# Shaping a minibinder against the helical face of DarP

The target is the dual-action ribosomal maturation protein DarP from Ectopseudomonas mendocina: MSDSYDDFSLEKSKSQVKRELHALQDLGERLTTLKADLLAKLPLTDALRRALAEAPKHTANAARKRHIQFIGKLMREQDIEAILALIDQVDSSTREYNERFHALERWRDRLIGEGDSALEGFVELYPDADRQHLRGLIRHAQHEAAHNKPPAAARKVFKYIRELDEIQRGLR

The starting design is an 88-residue minibinder: SELEALIEDLIRRLRRARAAGDTQRAQFLFQYVFIYTFRRLGELPPEKAERYARILREIAEADPAFASLRRGVRGLERELERRRRARR

Here is the predicted structure of the unmutated complex.
Amino acid sequence: MSDSYDDFSLEKSKSQVKRELHALQDLGERLTTLKADLLAKLPLTDALRRALAEAPKHTANAARKRHIQFIGKLMREQDIEAILALIDQVDSSTREYNERFHALERWRDRLIGEGDSALEGFVELYPDADRQHLRGLIRHAQHEAAHNKPPAAARKVFKYIRELDEIQRGLR
Amino acid sequence: SELEALIEDLIRRLRRARAAGDTQRAQFLFQYVFIYTFRRLGELPPEKAERYARILREIAEADPAFASLRRGVRGLERELERRRRARR
């Protein structure tokens, strides 16, 4: 219940504000490295959005330092905890998605390269898979690879196993 | 408290990201721990805040990928010392 351990429960000391500004400058500088699609999702003021977008234009050391200091000032106006929480949430979701995507790519490659032995392992994990359909796609993909044709069937293998994975995830 | 649980979860995730070699994620998690601790010092038991600062300092000293973050940790440590003196 008692959540405050300093003398100023609602206000920061002058020295804490100064030291916090350096921390905010460090975070602000790191925000300049984020991709535009993530920045667009963050709950930033318009002033901070513009300042982050302008950061690459300041290539001289003194100009860059001044711009980072300016970003640090703007960071004080932001909901820092909401920004950090959203970055973490998006990064965790993106990382999980990418890991699954790459696992499915590995399955596609194993199915095409190993054939029936990989298919048996796959259907153990995905029992709703249409074995005959998938085997047909695999054989077609092998034929395309052997004849240097565009990998249309390989893409169909990936699309099909991804649909199976999405259905199985959605049922949980 | 809810804040303590949050920071301790971030520390666990920081350690996992470092062990996985995911340096960029680990650097952001380091900054999460640092900023939540620093901005919310008044809401933390002093011994917990000091422990979190020690964890960050140890990482920043041991791992070159976090060397640029040492200045911020020293600032946090100075603020913790200032508050300790003020409570006497």

The site spans two helical stretches of DarP. One runs from Gln16 to Arg30, mixing charged residues such as Arg19, Glu20 and Asp26 with nonpolar Ala23 and Leu27. The other runs from Ile80 to Arg95, with hydrophobic Leu84 and Ile87 among acidic Glu81, Asp88 and Asp91.

Nothing here comes from measurement; every structure and outcome is predicted. Each step mutates the baseline, meaning the best design so far. The first baseline is the starting design, which cannot be placed on DarP with confidence.

## Helix 2 and the middle of the site

Step 1 makes the mutation F28D in binder helix 2, and it is predicted to leave a poorer binder than the baseline. Neither version has a reliable pose, so contacts cannot explain the cost of trading an aromatic ring for a charge. Phe28 stays.

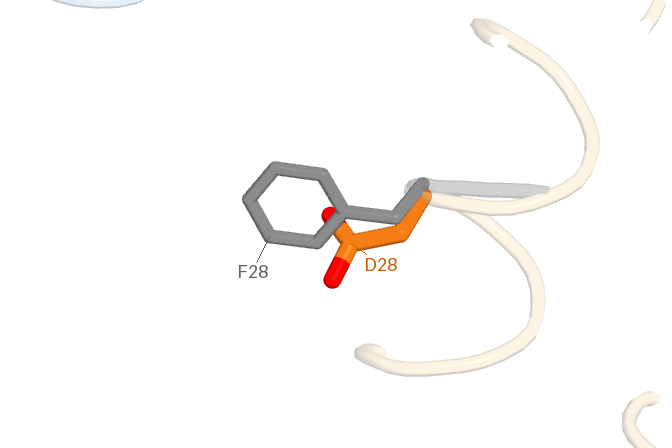
F28D, with the old binder laid onto the new pose and no target residue near enough to draw; close-ups show old side chains in gray, new ones in orange and target residues in blue. Dashes in these pictures mark polar contacts in a single prediction; the description keeps to bonds found in a majority of the models.

Step 2 scores Q31M, also in helix 2, against the baseline, and its predicted binding is slightly better. The binder now settles into a pose, with Met31 against target Asp26 and Leu27. A flexible nonpolar chain plausibly suits that leucine better than glutamine's amide does. Q31M is carried forward.

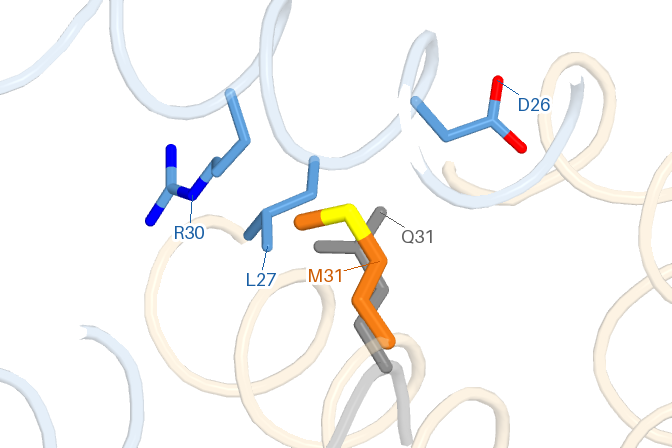
Q31M beside target Asp26, Leu27 and Arg30.

Step 3 pairs R25S in helix 2 with R82A in helix 4, and the computed outcome is negative for binding. In the baseline, binder Arg25 rests against target Asp91 and Arg95, despite sharing the latter's charge, while binder Arg82 only grazes target Phe8. The variant has no dependable pose. Losing Arg25's reach is the likelier cause, though the mutations are not separated. Neither is kept.

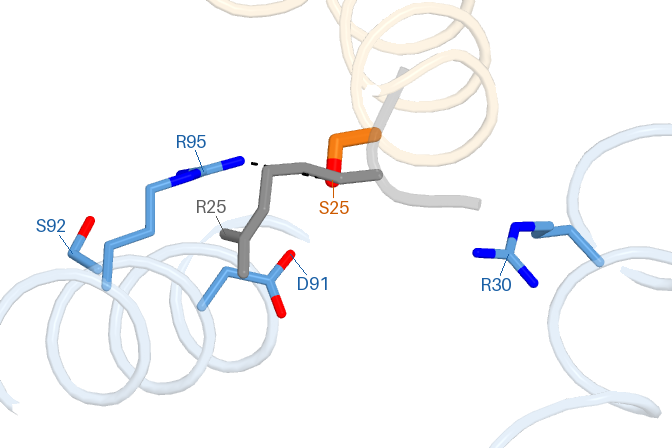
R25S with target Arg30, Asp91, Ser92 and Arg95.

In step 4, M31R and Y36L change helix 2, and the modelled grip tightens greatly. Binder Arg31 gives up methionine's contact with target Leu27 but stays against Asp26, now forming a salt bridge. Binder Leu36 lies against target Glu81, as the tyrosine did. The pose shifts, and binder Leu69, Arg71 and Gly75 lose their respective interactions with target Asp26, His22 and Arg19. The new charge pair is an appealing explanation, but the smaller residue at 36 could also help the helix settle. Both mutations enter the baseline.

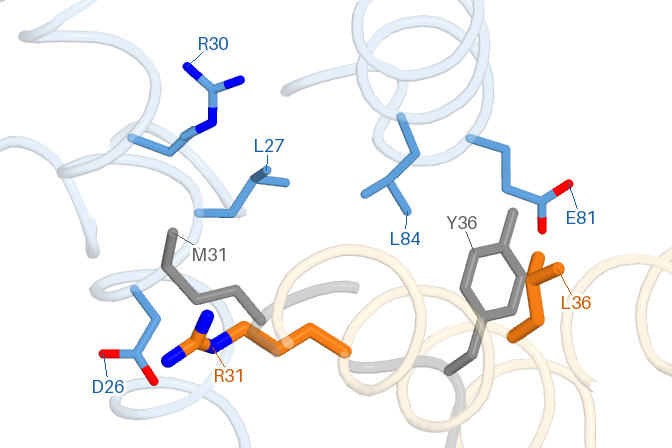
M31R and Y36L with target Asp26, Leu27, Arg30, Glu81 and Leu84.

## Around target Arg19 and the acidic residues

Step 5 puts G75D into helix 4, and it is predicted to leave binding about unchanged. The glycine only brushes target Arg19, whereas aspartate meets it in a salt bridge. The binder also shifts, gaining some contacts but bringing its Arg31 near the positive charge of target Arg30. These effects may cancel. Gly75 stays.

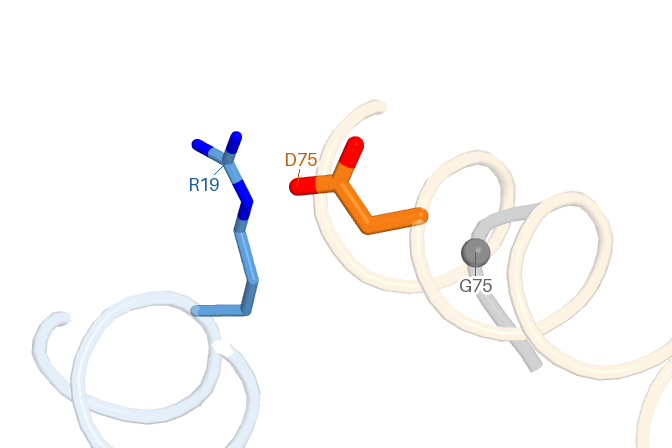
G75D beside target Arg19.

Step 6 compares R25H plus F28D with the baseline, and predicted binding is far worse. Baseline Arg25 forms salt bridges with target Asp88 and Asp91 and a hydrogen bond with Ser92, while binder Phe28 covers target Leu84, Ile87 and Asp88. Histidine is shorter than arginine and mostly neutral, and aspartate cannot supply hydrophobic packing. That may be why no trustworthy pose remains. Both are dropped.

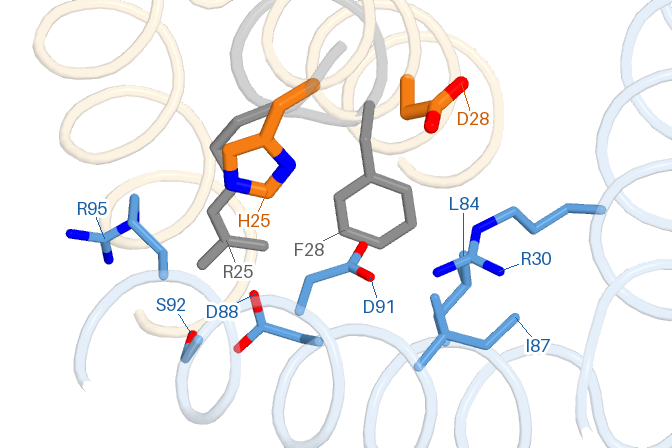
R25H and F28D with target Arg30, Leu84, Ile87, Asp88, Asp91, Ser92 and Arg95.

For step 7, R39F in helix 2 with R83W in helix 4, the computed effect on binding is strongly negative. Binder Arg39 pairs with target Glu20 and touches Tyr5 in the baseline, while binder Arg83 has no lasting partner. The variant cannot be placed reliably. The lost charge at 39 is the natural suspect, although the tryptophan may contribute. The baseline stands.

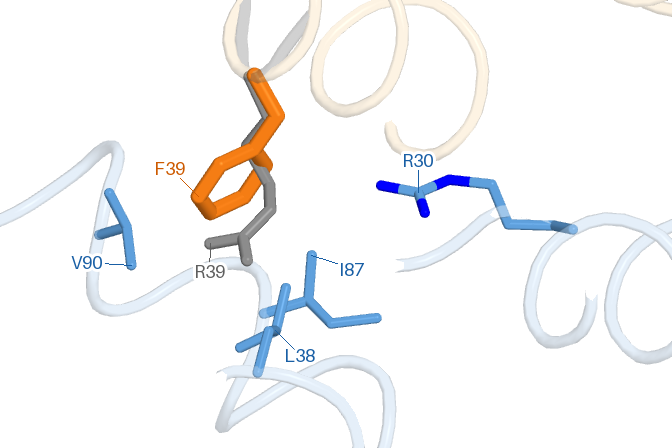
R39F, with the old binder laid onto the new pose, near target Arg30, Leu38, Ile87 and Val90.

With F38L in helix 2, step 8, the predicted grip neither tightens nor loosens appreciably. Phenylalanine just skims target Arg19, while leucine sits against both Arg19 and Glu20. However, the pose moves, and the salt bridges from binder Arg31 and Arg39 to target Asp26 and Glu20 break, perhaps offsetting the closer packing. Phe38 stays.

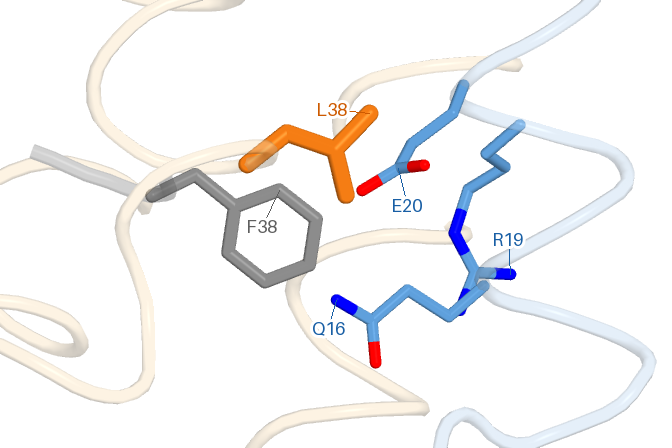
F38L with target Gln16, Arg19 and Glu20.

Step 9 returns to helix 4 with G75W, which is expected to make a poorer binder. Where glycine hardly reaches target Arg19, tryptophan lies against Gln16 and Arg19 and hydrogen-bonds to Ser15. But the binder shifts, and its Arg25 loses its links to target Asp88, Asp91 and Ser92. Making room for the large ring seems to cost more elsewhere than it gains locally, and the mutation is discarded.

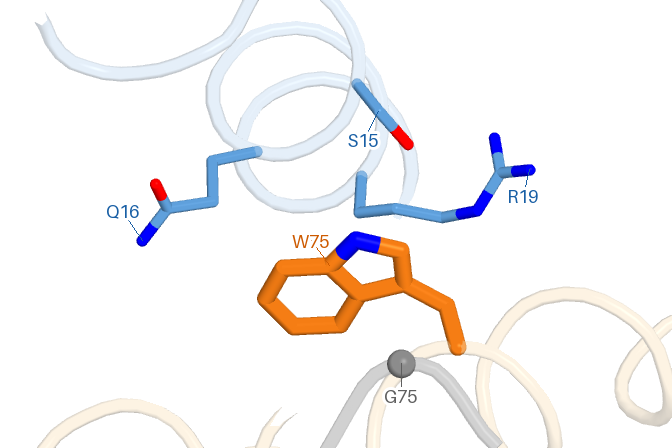
G75W with target Ser15, Gln16 and Arg19.

## Along target Glu81 and Leu84

Step 10 scores R40W and L41Y together in helix 2, and modelled binding is far worse. Baseline Arg40 lies against target Glu81 in a salt bridge, while binder Leu41 makes no consistent target contact. Tryptophan cannot replace that charge, and tyrosine might disturb the binder's own packing. Either could explain why the pose becomes uncertain, and neither is kept.

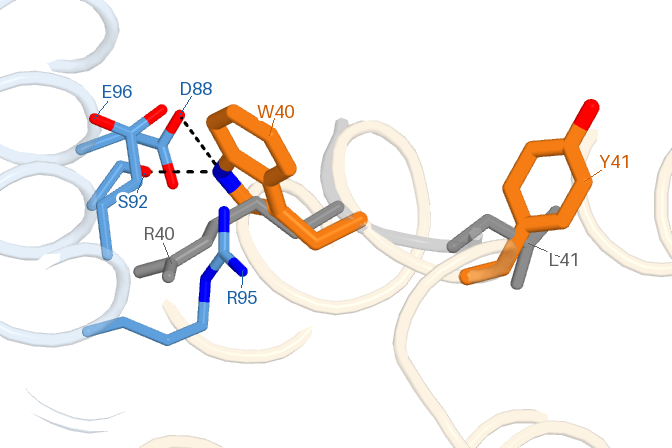
R40W and L41Y, with the old binder laid onto the new pose, near target Asp88, Ser92, Arg95 and Glu96.

Step 11 combines F28R and Y32F in helix 2, with a sharply negative computed outcome. In the baseline both rings touch target Leu84 and Asp88, with Phe28 also reaching target Ile87 and Tyr32 reaching target Ala85. The variant finds no convincing pose. Arginine at 28 may crowd positive charge near target Arg30, but the missing hydroxyl at 32 could matter too. The baseline is unchanged.

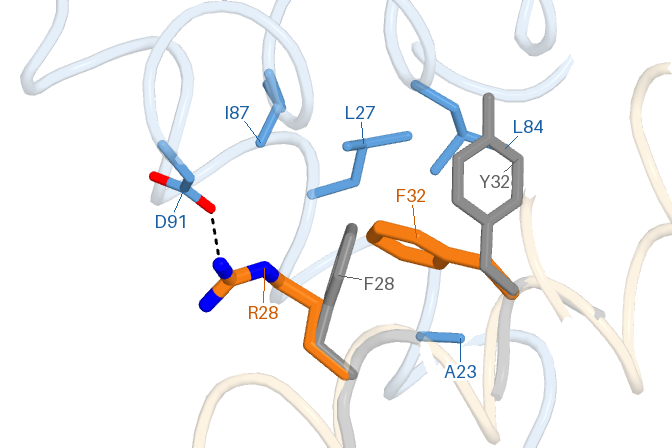
F28R and Y32F, with the old binder laid onto the new pose, near target Ala23, Leu27, Leu84, Ile87 and Asp91.

In step 12, L36R and F38S alter the same helix, and the predicted grip loosens greatly. Baseline Leu36 rests on target Glu81, and binder Phe38 lightly touches target Arg19. Arginine near a glutamate looks attractive, yet the variant has no reliable placement. The modest old contacts do not readily explain so large a drop, though both mutations remove nonpolar surface. Both are set aside.

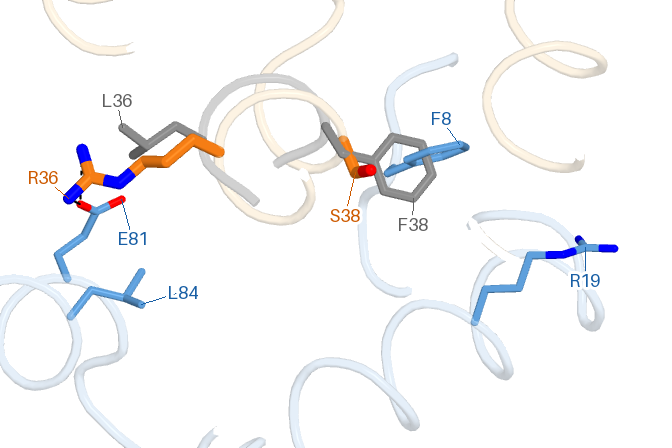
L36R and F38S with target Phe8, Arg19, Glu81 and Leu84.

## Facing target Arg30 and Arg19

Step 13 joins F28D with R78E in helix 4, and the pair is predicted to make a better binder. Position 28 leaves target Leu84, Ile87 and Asp88 for a salt bridge with target Arg30. At position 78, a like-charge encounter with target Arg19 becomes packing and a salt bridge. As the pose shifts, binder Gln24 and Arg31 also come against target Arg30, while binder Arg25 loses its bridge to target Asp88.

Both mutations join the baseline. F28D fares poorly alone in step 1 and alongside R25H in step 6, so any benefit from it probably depends on its surroundings. It is also possible that Glu78 supplies the gain.

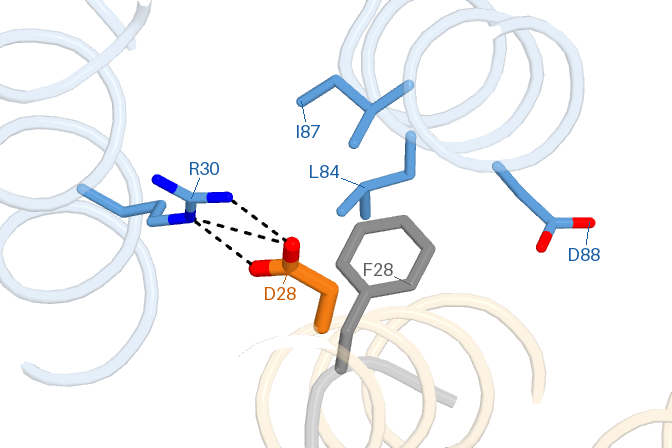
F28D with target Arg30, Leu84, Ile87 and Asp88.

Step 14 sets D28F and E78A against this new baseline, and predicted binding is worse. Binder Phe28 regains its packing with target Leu84, Ile87 and Asp88, and binder Ala78 makes no sustained contact. The salt bridges to target Arg30 and Arg19 disappear. Together the acids appear to be worth more than the restored packing, and they stay.

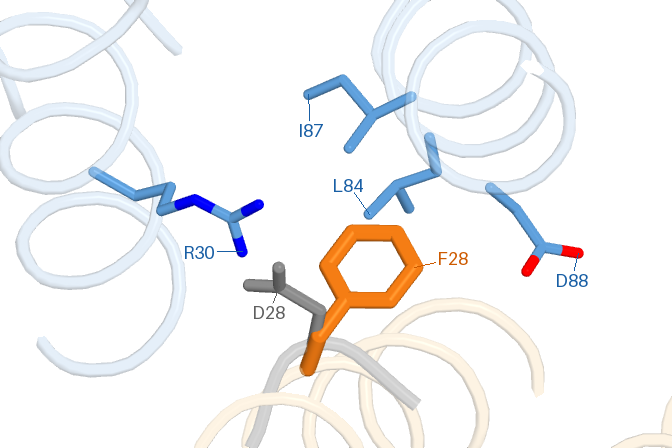
D28F with target Arg30, Leu84, Ile87 and Asp88.

## The rim and the nonpolar center

For step 15, A20E in binder helix 1, the computed outcome is essentially flat. Neither alanine nor glutamate holds a contact with DarP, as expected of a position outside the interface. Contacts gained elsewhere, including binder Arg25's bridge to target Asp88, bring no clear benefit. The binder keeps Ala20.

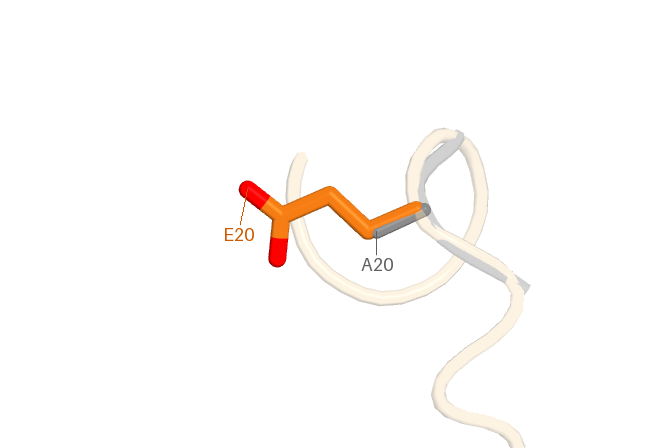
A20E, with no target residue near enough to draw.

Step 16 places I35W and R39Y in helix 2, and the modelled grip loosens severely. Baseline Ile35 nestles against target Ile80 and Leu84, while binder Arg39 touches target Ile80 and pairs with Glu20. The variant's placement is uncertain. Tryptophan may be too bulky here, and tyrosine removes the charge at 39, as phenylalanine does in step 7. Their shares cannot be separated, and both are dropped.

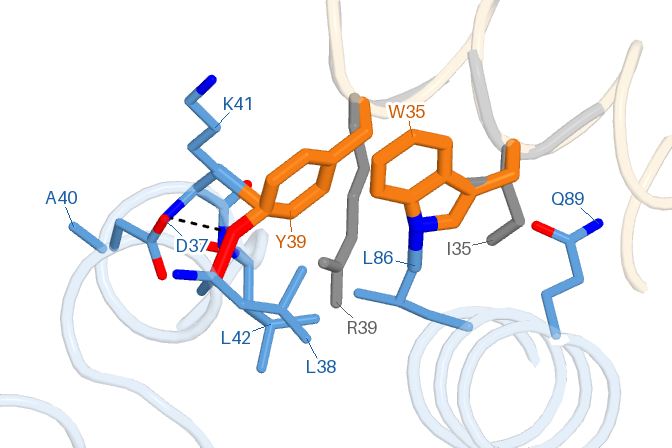
I35W and R39Y, with the old binder laid onto the new pose, near target residues including Asp37, Leu38, Lys41 and Leu86.

Step 17, Q24Y with R31V in helix 2, is predicted to leave a far poorer binder. Both original side chains lean on target Arg30, and Arg31 also bridges to target Asp26. No dependable pose survives. Valine lacks arginine's reach and charge and is less comfortable in a helix, though the tyrosine's bulk could also interfere. Neither goes forward.

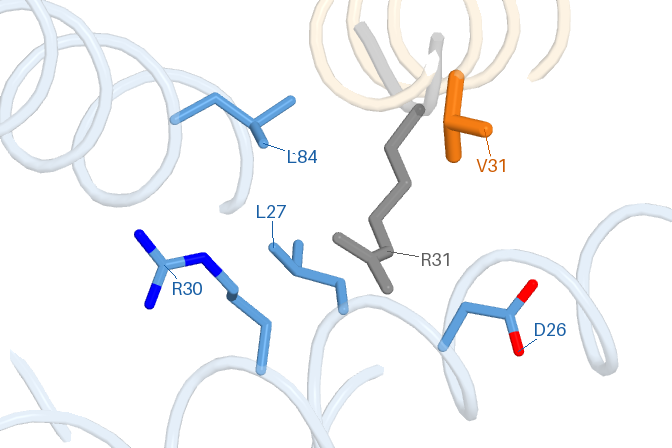
R31V with target Asp26, Leu27, Arg30 and Leu84.

Step 18 scores L69M in helix 4, and its computed binding is roughly equivalent to the baseline's. Leucine rests against target Asp26, whereas methionine only brushes it. Meanwhile binder Arg25 gains contact with target Asp88 and Ser92. The position seems to tolerate either nonpolar chain, and Leu69 stays.

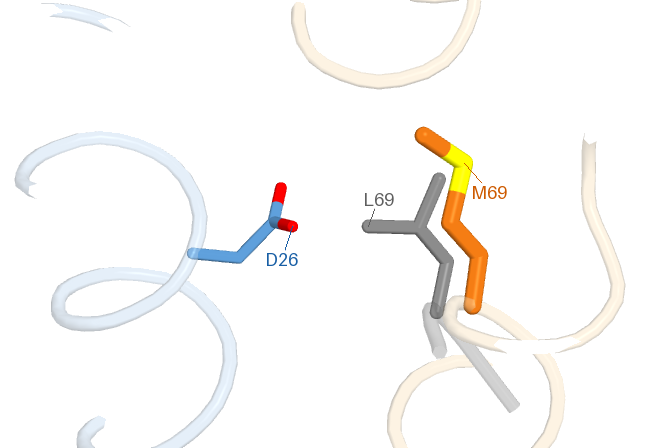
L69M beside target Asp26.

For step 19, F34L in helix 2, the computed outcome is positive for binding. Both side chains touch target Ala23, so the visible changes lie with their neighbors. Binder Arg31 gains packing against target Asp26 and Leu27, and binder Ile35 exchanges target Ile80 for Ala23. The smaller leucine may let the helix sit more snugly. F34L is kept.

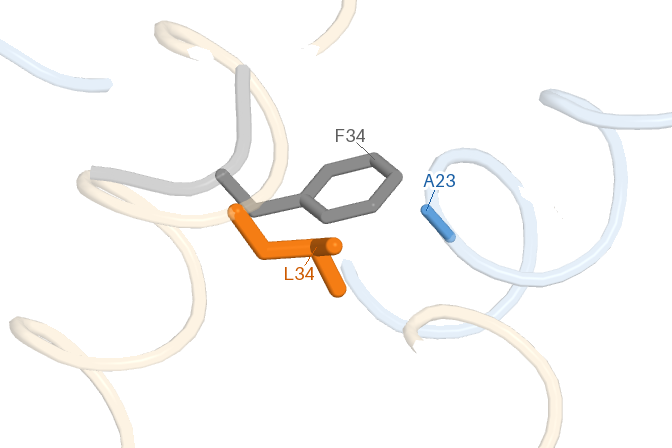
F34L beside target Ala23.

## The whole interface

The best design overall is the variant from step 19: SELEALIEDLIRRLRRARAAGDTQRAQDLFRYVLILTFRRLGELPPEKAERYARILREIAEADPAFASLRRGVRGLEEELERRRRARR

It differs from the start by F28D, Q31R, F34L, Y36L and R78E. It is predicted to bind far better, through a confidently modelled interface.

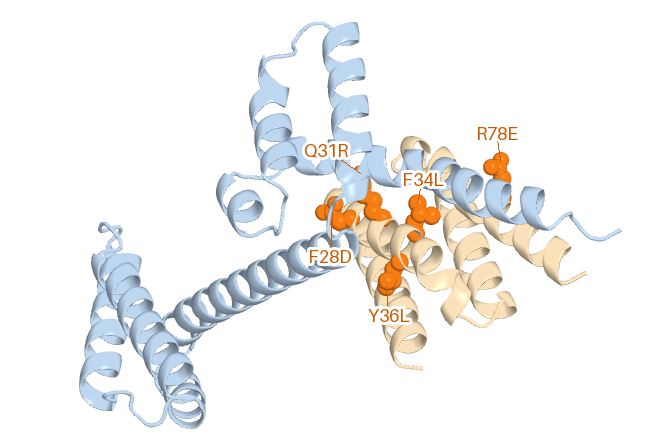
The final complex, with the target pale blue, the binder pale orange and side chains that differ from the start as orange spheres.

The predictions favor an interface carried by binder helix 2, with a nonpolar center of moderate bulk. Leu34 and Ile35 meet target Ala23, and Ile35 also reaches target Leu27 and Leu84. Binder Tyr32 covers target Leu84 and Ala85, and binder Leu36 lies along target Glu81. Position 38 accepts phenylalanine or leucine.

Around that center, they favor complementary charges. Binder arginines belong at 25 for target Asp88 and Asp91, at 31 for Asp26, at 39 for Glu20 and at 40 for Glu81. Acids suit the target's arginines: binder Asp28 pairs with Arg30, and binder Glu78 lies against Arg19, whose salt bridge in the final model comes from binder Glu79. Most of these preferences rest on paired mutations, so each residue's share remains an inference.

The predictions argue against replacing the interface arginines of helix 2 with short or aromatic residues, and against tryptophan at 75 or, less certainly, at 35. They also favor judging a new contact by its effect on the whole pose, because a local gain can come with the loss of salt bridges at the other end of the site.